# Substitutions in a minibinder against Peptoniphilus Prp

A phenylalanine set between two glutamates on a helical surface was the most distinctive residue of the site on the target, the ribosomal processing cysteine protease Prp from Peptoniphilus. All structures and outcomes here were computed rather than measured, and experiments might show different effects on binding.

Target sequence: MTKIKFFKEKDYYYGFKASGHADGGEYERIVCAGISALTETFYFSLIELLGFRDEDIKEEVSDGFLSIKICENYIDDKVQFAFKYLILGLKKIDETYPRYLKLEV

Starting 90-residue minibinder: NEIELMRILAEIILTTVRLILENNPNAANAFADQFEEIDEVYEKVMESEDEEENAEAFERLVDLFLDFLRDIRRFRKRERREEEEEGEEQ

Computed backbone of the complex, before any changes:
């Protein structure tokens, strides 16, 4: 099961962390692929579409763990939309595969 | 429905790849073959009605997408180095 928690400051999203182990369920590979598609699209959109540089984003990656935090300028309306769009997609995955994702928004 | 969800995610992937390439013409030229393969697998996700075939196509699409993101990141890093070298030479 993958757990994803979003970080907020004064009602503005500024990051998330994802953690968990592959439990070998029937749909685990598909759920992991879907989460990867959404989170990588979100990360890349910050850089390629919204003009963030790599140094503007704190990324921590290790086995079974990913954390992304935007250091500054996350209150921008486009950034907040990107977070809400990511959250919407993750909620759809959770609704379809209820045992594979725990989402804390 | 699982097939519908995978098709929605596939649309997001393809749209993202297109937007990245539209914003960098040199990358669009360099990655034309990768985009063509991504587009072909995307169509399989949109056309397959069998859950197993759909899931297999989607997993392949995500693999191609992740490879693309890694490669585009390397490509942009090389471009920045070349721009810095040209600026220093004056």
């Amino acid at each position: 099961m993958t757990k994803i928690k979003f970080f907020k400051e004064k009602d503005y999203y500024y990051g998330f962390k994802a953690s968990g182990h592959a439990d070998g369920g029937e749909y685990e590979r598909i759920v992991c692929a879907g989460i990867s598609a959404l989170t990588e699209t979100f990360y890349f959109s910050l850089i390629e579409l919204l003009g963030f540089r790599d140094e503007d984003i704190k990324e921590e990656v290790s086995d079974g763990f990913l954390s992304i935090k935007i250091c500054e300028n996350y209150i921008d309306d486009k950034v907040q939309f990107a977070f809400k769009y990511l959250i919407l997609g993750l909620k759809k995955i959770d609704e379809t595969y209820p045992r594979y994702l725990k989402l804390e928004v | 429905n699982e097939i519908e969800l995978m098709r929605i995610l596939a649309e997001i992937i393809l749209t993202t790849v297109r937007l990245i390439l539209e914003n960098n013409p040199n990358a669009a030229n360099a990655f034309a073959d990768q985009f063509e393969e991504i587009d072909e697998v995307y169509e399989k996700v949109m056309e397959s009605e069998d859950e197993e075939e759909n899931a297999e196509a989607f997993e392949r699409l995500v693999d191609l997408f992740l490879d693309f993101l890694r490669d585009i990141r390397r490509f942009r890093k090389r471009e920045r180095r070349e721009e810095e070298e040209e600026g220093e030479e004056q």

The binder used its first and third helices. Helix 1 lay against mostly hydrophobic target residues, including Leu38, Ile93 and Tyr97. Helix 3 ran from target Arg29 and Ile30 to the phenylalanine, Phe44, and its neighbours Glu40 and Glu48. Each mutant was compared with the baseline, the best design up to that point.

## Leu19 to Glu and Phe65 to Tyr

The mutant combining Leu19 to Glu with Phe65 to Tyr came out far ahead in the prediction. On helix 1, Leu19 had rested against target Leu49, which glutamate only grazed. On helix 3, Phe65 had scarcely reached target Ala37 and Thr41, whereas tyrosine formed a hydrogen bond to Thr41. Binder Asn24 also gained a hydrogen bond to target Glu48, and binder Arg73 met target Tyr43.

The added hydroxyl plausibly anchored a loosely placed ring, although neither substitution was tested separately here. Both entered the baseline.

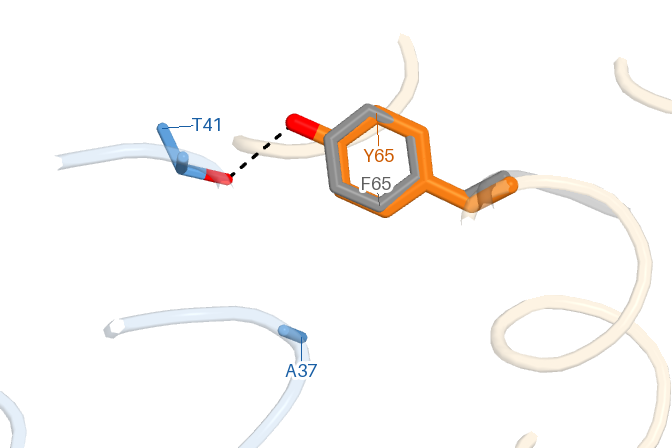
Phe65 to Tyr beside target Ala37 and Thr41, with the old side chain gray, the new one orange and target residues blue. The close-ups each come from a single predicted structure, whose polar contacts are dashed; the discussion ignores those that don't recur across predictions.

## Arg80 to Lys

Arg80 to Lys finished about level with the baseline. Neither side chain held a persistent target contact from this position late in helix 3, and the positive charge was conserved. Arginine stayed.

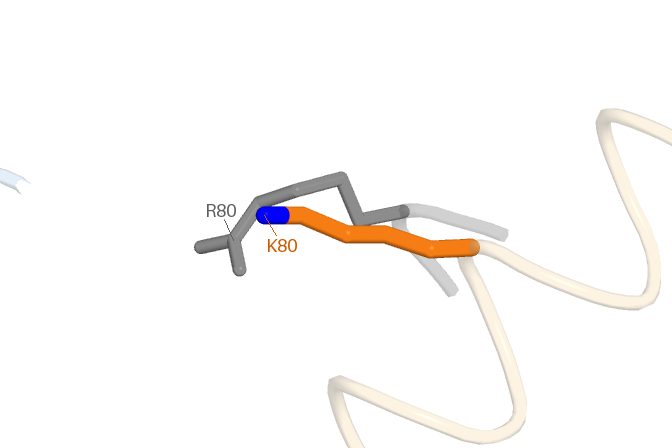
Arg80 to Lys, with no target residue close enough to draw.

## Leu9 to Ala

With Leu9 to Ala, the design came out far behind in the prediction. The helix 1 leucine had packed against target Leu38, and the mutant could not be placed reliably on the target. Shortening the side chain to a methyl group probably removed important hydrophobic packing. Leucine was retained.

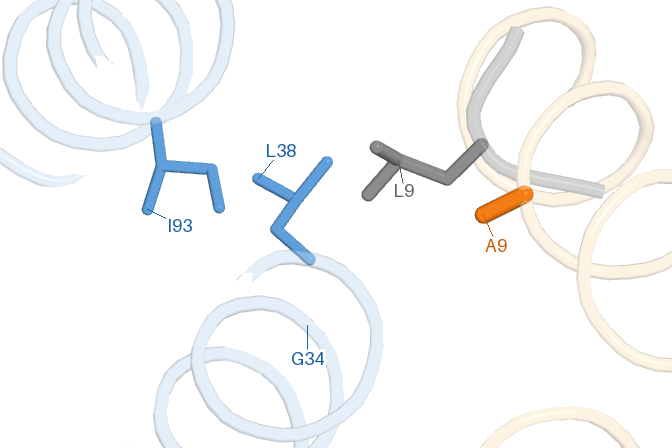
Leu9 to Ala near target Gly34, Leu38 and Ile93.

## Met6 to Phe

Met6 to Phe came out ahead in the prediction and was carried forward. Methionine on helix 1 had contacted target Ile30, while phenylalanine reached both Ile30 and Tyr97. Nearby, binder Phe58 gained contact with Ile30, as binder Ala55 lost it and binder Glu59 stopped packing against target Arg29. In this background, the broad ring may have bridged the two target side chains more effectively.

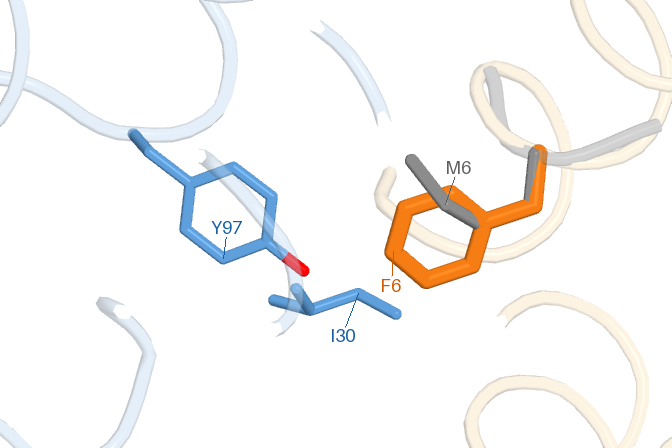
Met6 to Phe with target Ile30 and Tyr97.

## Glu59 to Leu

The prediction put binder Glu59 to Leu ahead, making it the new baseline. The helix 3 glutamate had formed a salt bridge with target Arg29 and touched Ile30. Leucine gave up the charge pair and packed against both. Binder Leu66 gained contact with target Ser36, while binder Glu2 and Phe58 lost target Thr96 and Ile30, respectively.

Arginine has a hydrocarbon stem as well as a charged tip. Covering that stem and the adjacent isoleucine may have been worth more than the salt bridge.

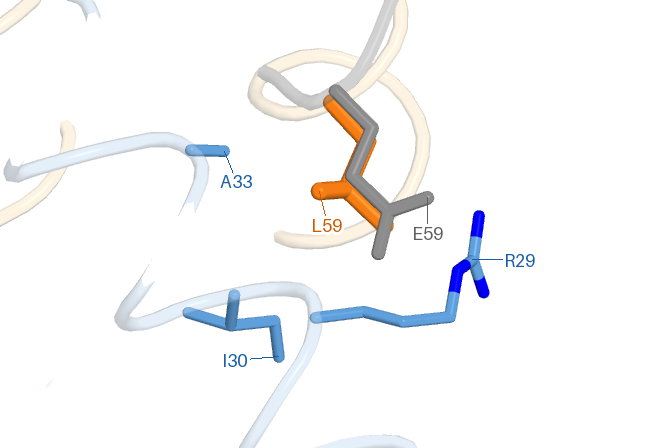
Binder Glu59 to Leu beside target Arg29, Ile30 and Ala33.

## Leu69 to Asn

Leu69 to Asn fell behind in the prediction and was dropped. Leucine on helix 3 had lain against target Glu40 and Phe44. Asparagine still touched Phe44 and made a hydrogen bond to Glu40. Binder Ile12 gained contact with target Thr41, but binder Arg73 lost a hydrogen bond to target Tyr43. The new bond probably did not repay the cost of removing water from an amide and reducing nonpolar cover on Phe44.

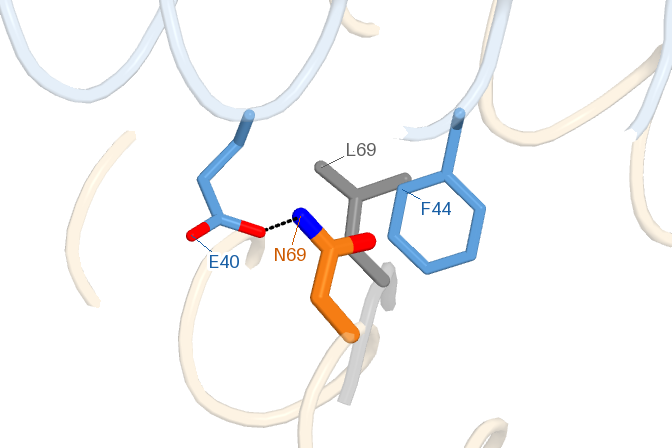
Leu69 to Asn with target Glu40 and Phe44.

## Leu9 to Tyr

The Leu9 to Tyr mutant came out far behind in the prediction. Leucine had fitted against target Leu38 and Ile93, whereas tyrosine yielded no dependable model of the complex. Together with the alanine result, this suggested a snug hydrophobic site that needed filling but could not accept a larger ring with a polar tip. Leucine remained.

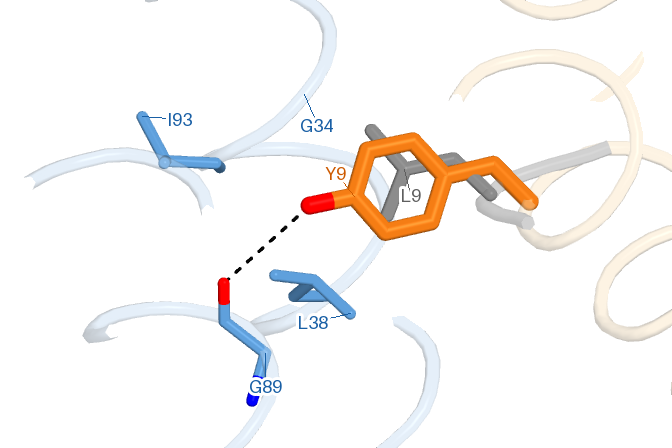
Leu9 to Tyr among target Gly34, Leu38, Gly89 and Ile93.

## Ile72 to Leu

Changing Ile72 to Leu moved the design ahead in the prediction, and the substitution was kept. Isoleucine on helix 3 had contacted only target Phe44, while leucine also reached Glu48. Binder Glu19 settled against target Leu49, and binder Asn24 lost its hydrogen bond to Glu48. Because the two side chains are isomers, shape was the likely cause: leucine branches farther from the backbone and also suits helices better.

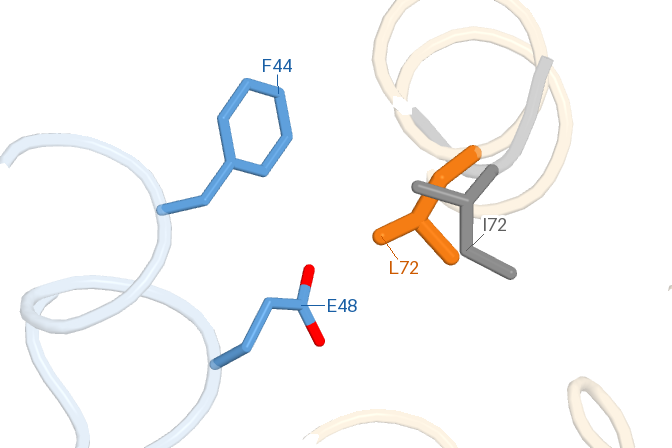
Ile72 to Leu beside target Phe44 and Glu48.

## Glu2 to Pro and Arg76 to Ser

Together, Glu2 to Pro and Arg76 to Ser came out about even with the baseline. At the start of helix 1, glutamate had touched and hydrogen-bonded to target Tyr97. Proline lost the bond but lay against Thr96 and Tyr97. On helix 3, serine barely reached target Glu48, where arginine had provided packing and a salt bridge. The effects could have been small or offsetting, and neither substitution was adopted.

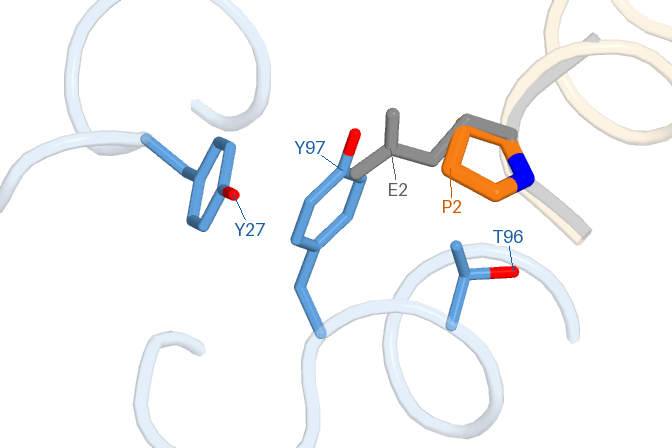
Glu2 to Pro near target Tyr27, Thr96 and Tyr97.

## Leu69 to Asn in the Leu72 background

On the updated baseline, Leu69 to Asn again came out behind in the prediction and was discarded. Asparagine once more exchanged packing against target Glu40 for a hydrogen bond while keeping contact with Phe44. Binder Ile12 gained target Thr41, and this time binder Val62 lost target Ala37. The secondary losses differed between the two mutants, pointing to the replacement of leucine itself as the likely cost.

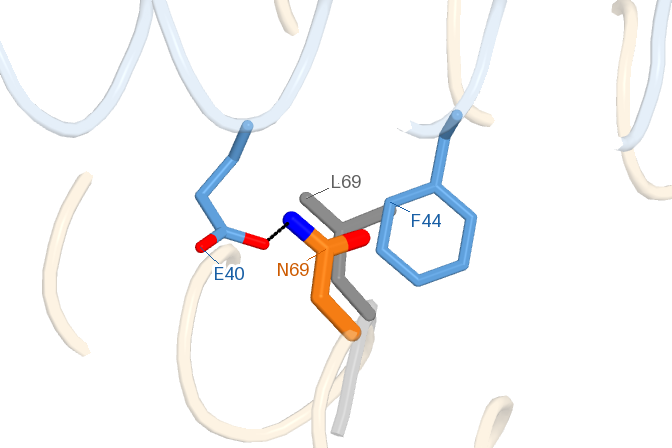
Leu69 to Asn beside target Glu40 and Phe44.

## Glu2 to Pro and Arg80 to Lys

Pairing Glu2 to Pro with Arg80 to Lys left the prediction essentially unchanged. Proline again traded the hydrogen bond to target Tyr97 for added contact with Thr96. Lysine formed a salt bridge with target Glu55, where arginine had only brushed Asp54 and Glu55. Water may have screened this peripheral charge pair. The baseline stood.

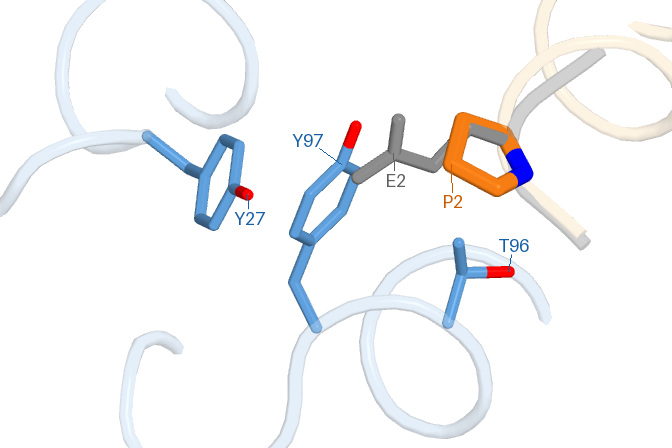
Glu2 to Pro with target Tyr27, Thr96 and Tyr97.

## Arg76 to Ser

Alone, Arg76 to Ser came out roughly level and was not kept. A serine hydrogen bond to target Glu48 replaced arginine's packing and salt bridge with that residue. A long, positive side chain thus appeared unnecessary here.

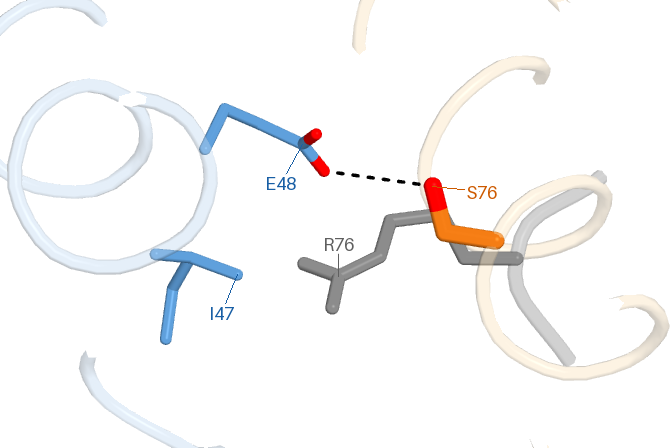
Arg76 to Ser near target Ile47 and Glu48.

## Leu59 to Tyr and Tyr65 to Trp

The mutant carrying Leu59 to Tyr and Tyr65 to Trp ended far behind in the prediction and was rejected. Leu59 had covered target Arg29 and Ile30, and Tyr65 had touched target Ala37 while hydrogen-bonding to Thr41. No trustworthy bound arrangement emerged for the mutant. Both substitutions added bulk to helix 3, and tryptophan lacked the hydroxyl, so crowding or a lost bond could have been responsible.

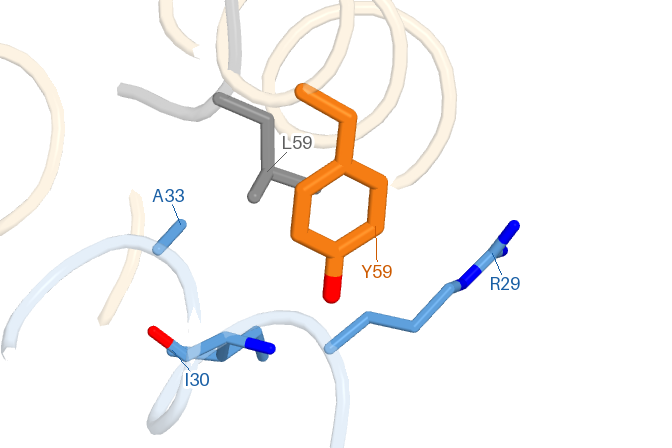
Leu59 to Tyr beside target Arg29, Ile30 and Ala33.

## Tyr65 to Lys

Tyr65 to Lys came out far behind in the prediction, so tyrosine stayed. The mutant's position on the target was too uncertain to assign contacts. Lysine can donate hydrogen bonds, but its flexible, charged chain was probably a poor replacement for a rigid ring that covered target Ala37 and presented a hydroxyl to Thr41.

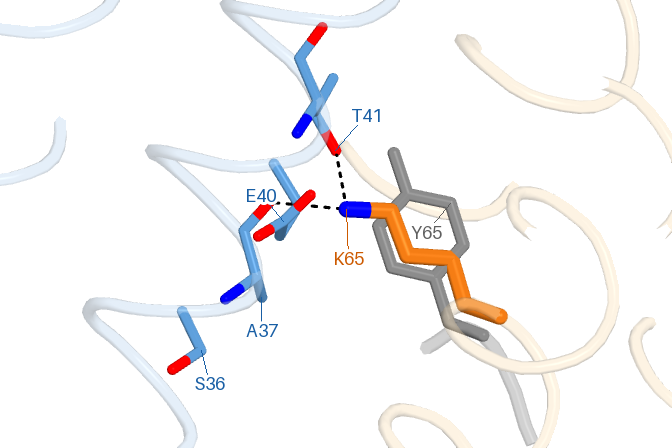
Tyr65 to Lys among target Ser36, Ala37, Glu40 and Thr41.

## Leu72 to Arg and Arg80 to Phe

Leu72 to Arg with Arg80 to Phe roughly tied the baseline, and neither was carried forward. Arg72 lost leucine's contact with target Phe44 but kept Glu48 and added a salt bridge to it. Phe80 made no lasting contact, where arginine had skimmed target Asp54 and Glu55, and binder Arg76 gained a salt bridge with Asp54. The new charge pairs may have offset the lost packing.

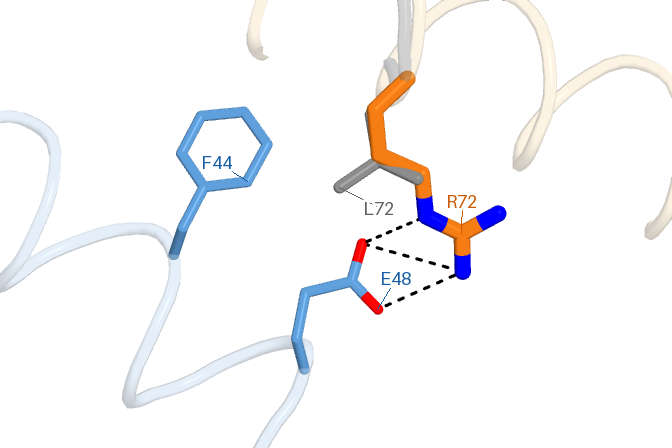
Leu72 to Arg with target Phe44 and Glu48.

## Phe6 to Met

The reversion Phe6 to Met came out about even, leaving phenylalanine in place. Methionine kept target Ile30 but lost Tyr97, while binder Phe58 regained Ile30. Phenylalanine's earlier advantage may have depended on the background, which had since changed at positions 59 and 72. The contacts did not explain the difference.

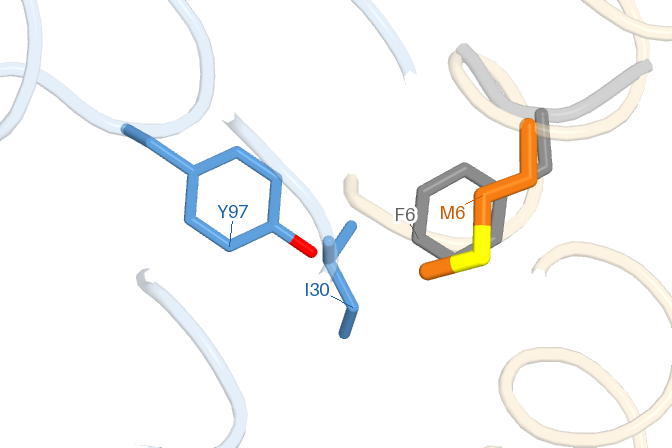
Phe6 to Met beside target Ile30 and Tyr97.

## Leu59 to Tyr

By itself, Leu59 to Tyr came out behind in the prediction and was not adopted. Tyrosine preserved the contacts with target Arg29 and Ile30 and added Ala33, so more contact did not mean a better design. Compact, nonpolar leucine presumably fitted more comfortably. The setback was smaller than when Tyr65 to Trp accompanied it, implying that tryptophan had contributed to that loss.

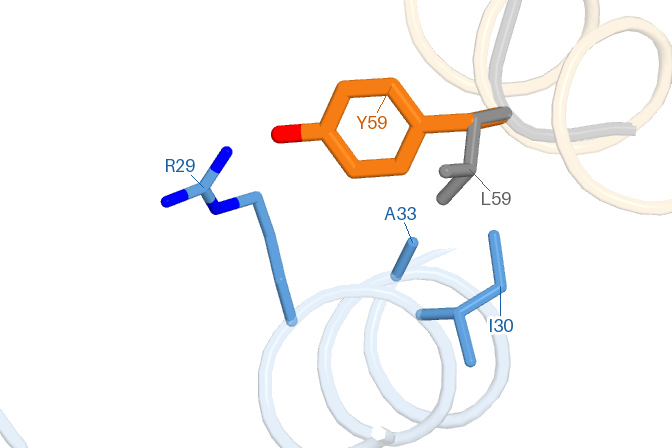
Leu59 to Tyr with target Arg29, Ile30 and Ala33.

## The final design and the target's preferences

The best design combined Met6 to Phe, Leu19 to Glu, Glu59 to Leu, Phe65 to Tyr and Ile72 to Leu. It came out far ahead of the start in the prediction, with a confidently modelled interface.

Final sequence: NEIELFRILAEIILTTVREILENNPNAANAFADQFEEIDEVYEKVMESEDEEENAEAFLRLVDLYLDFLRDLRRFRKRERREEEEEGEEQ

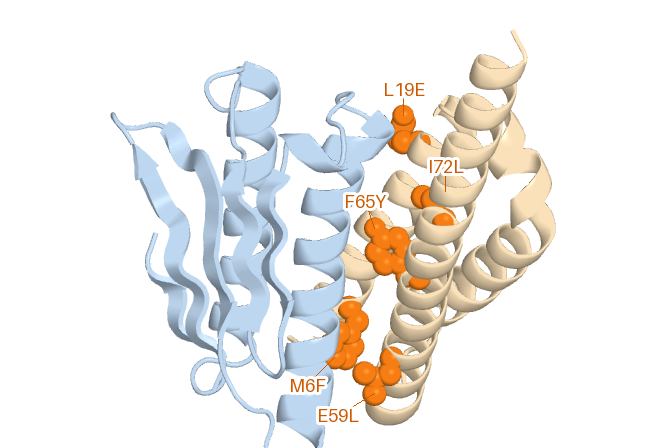
The final complex, with the target pale blue, the binder pale orange and side chains that differ from the start as orange spheres.

The predictions depended most clearly on binder positions 9 and 65. They favored leucine at 9, against target Leu38 and Ile93, and tyrosine at 65, covering target Ala37 and hydrogen-bonding to Thr41. They also favored leucine at 59 for target Arg29 and Ile30, and at 69 and 72 around target Phe44, although arginine at 72 was tolerated in a double mutant. Either phenylalanine or methionine served at 6 in the final background. The substitutions tried at 2, 76 and 80 made little difference, and the contribution of binder Glu19 was never isolated.

Overall, the predictions favored closely fitted hydrophobic side chains and a well-placed tyrosine hydroxyl. They argued against a much smaller or bulkier residue at 9, lysine and probably tryptophan at 65, glutamate or tyrosine at 59, and a polar amide at 69.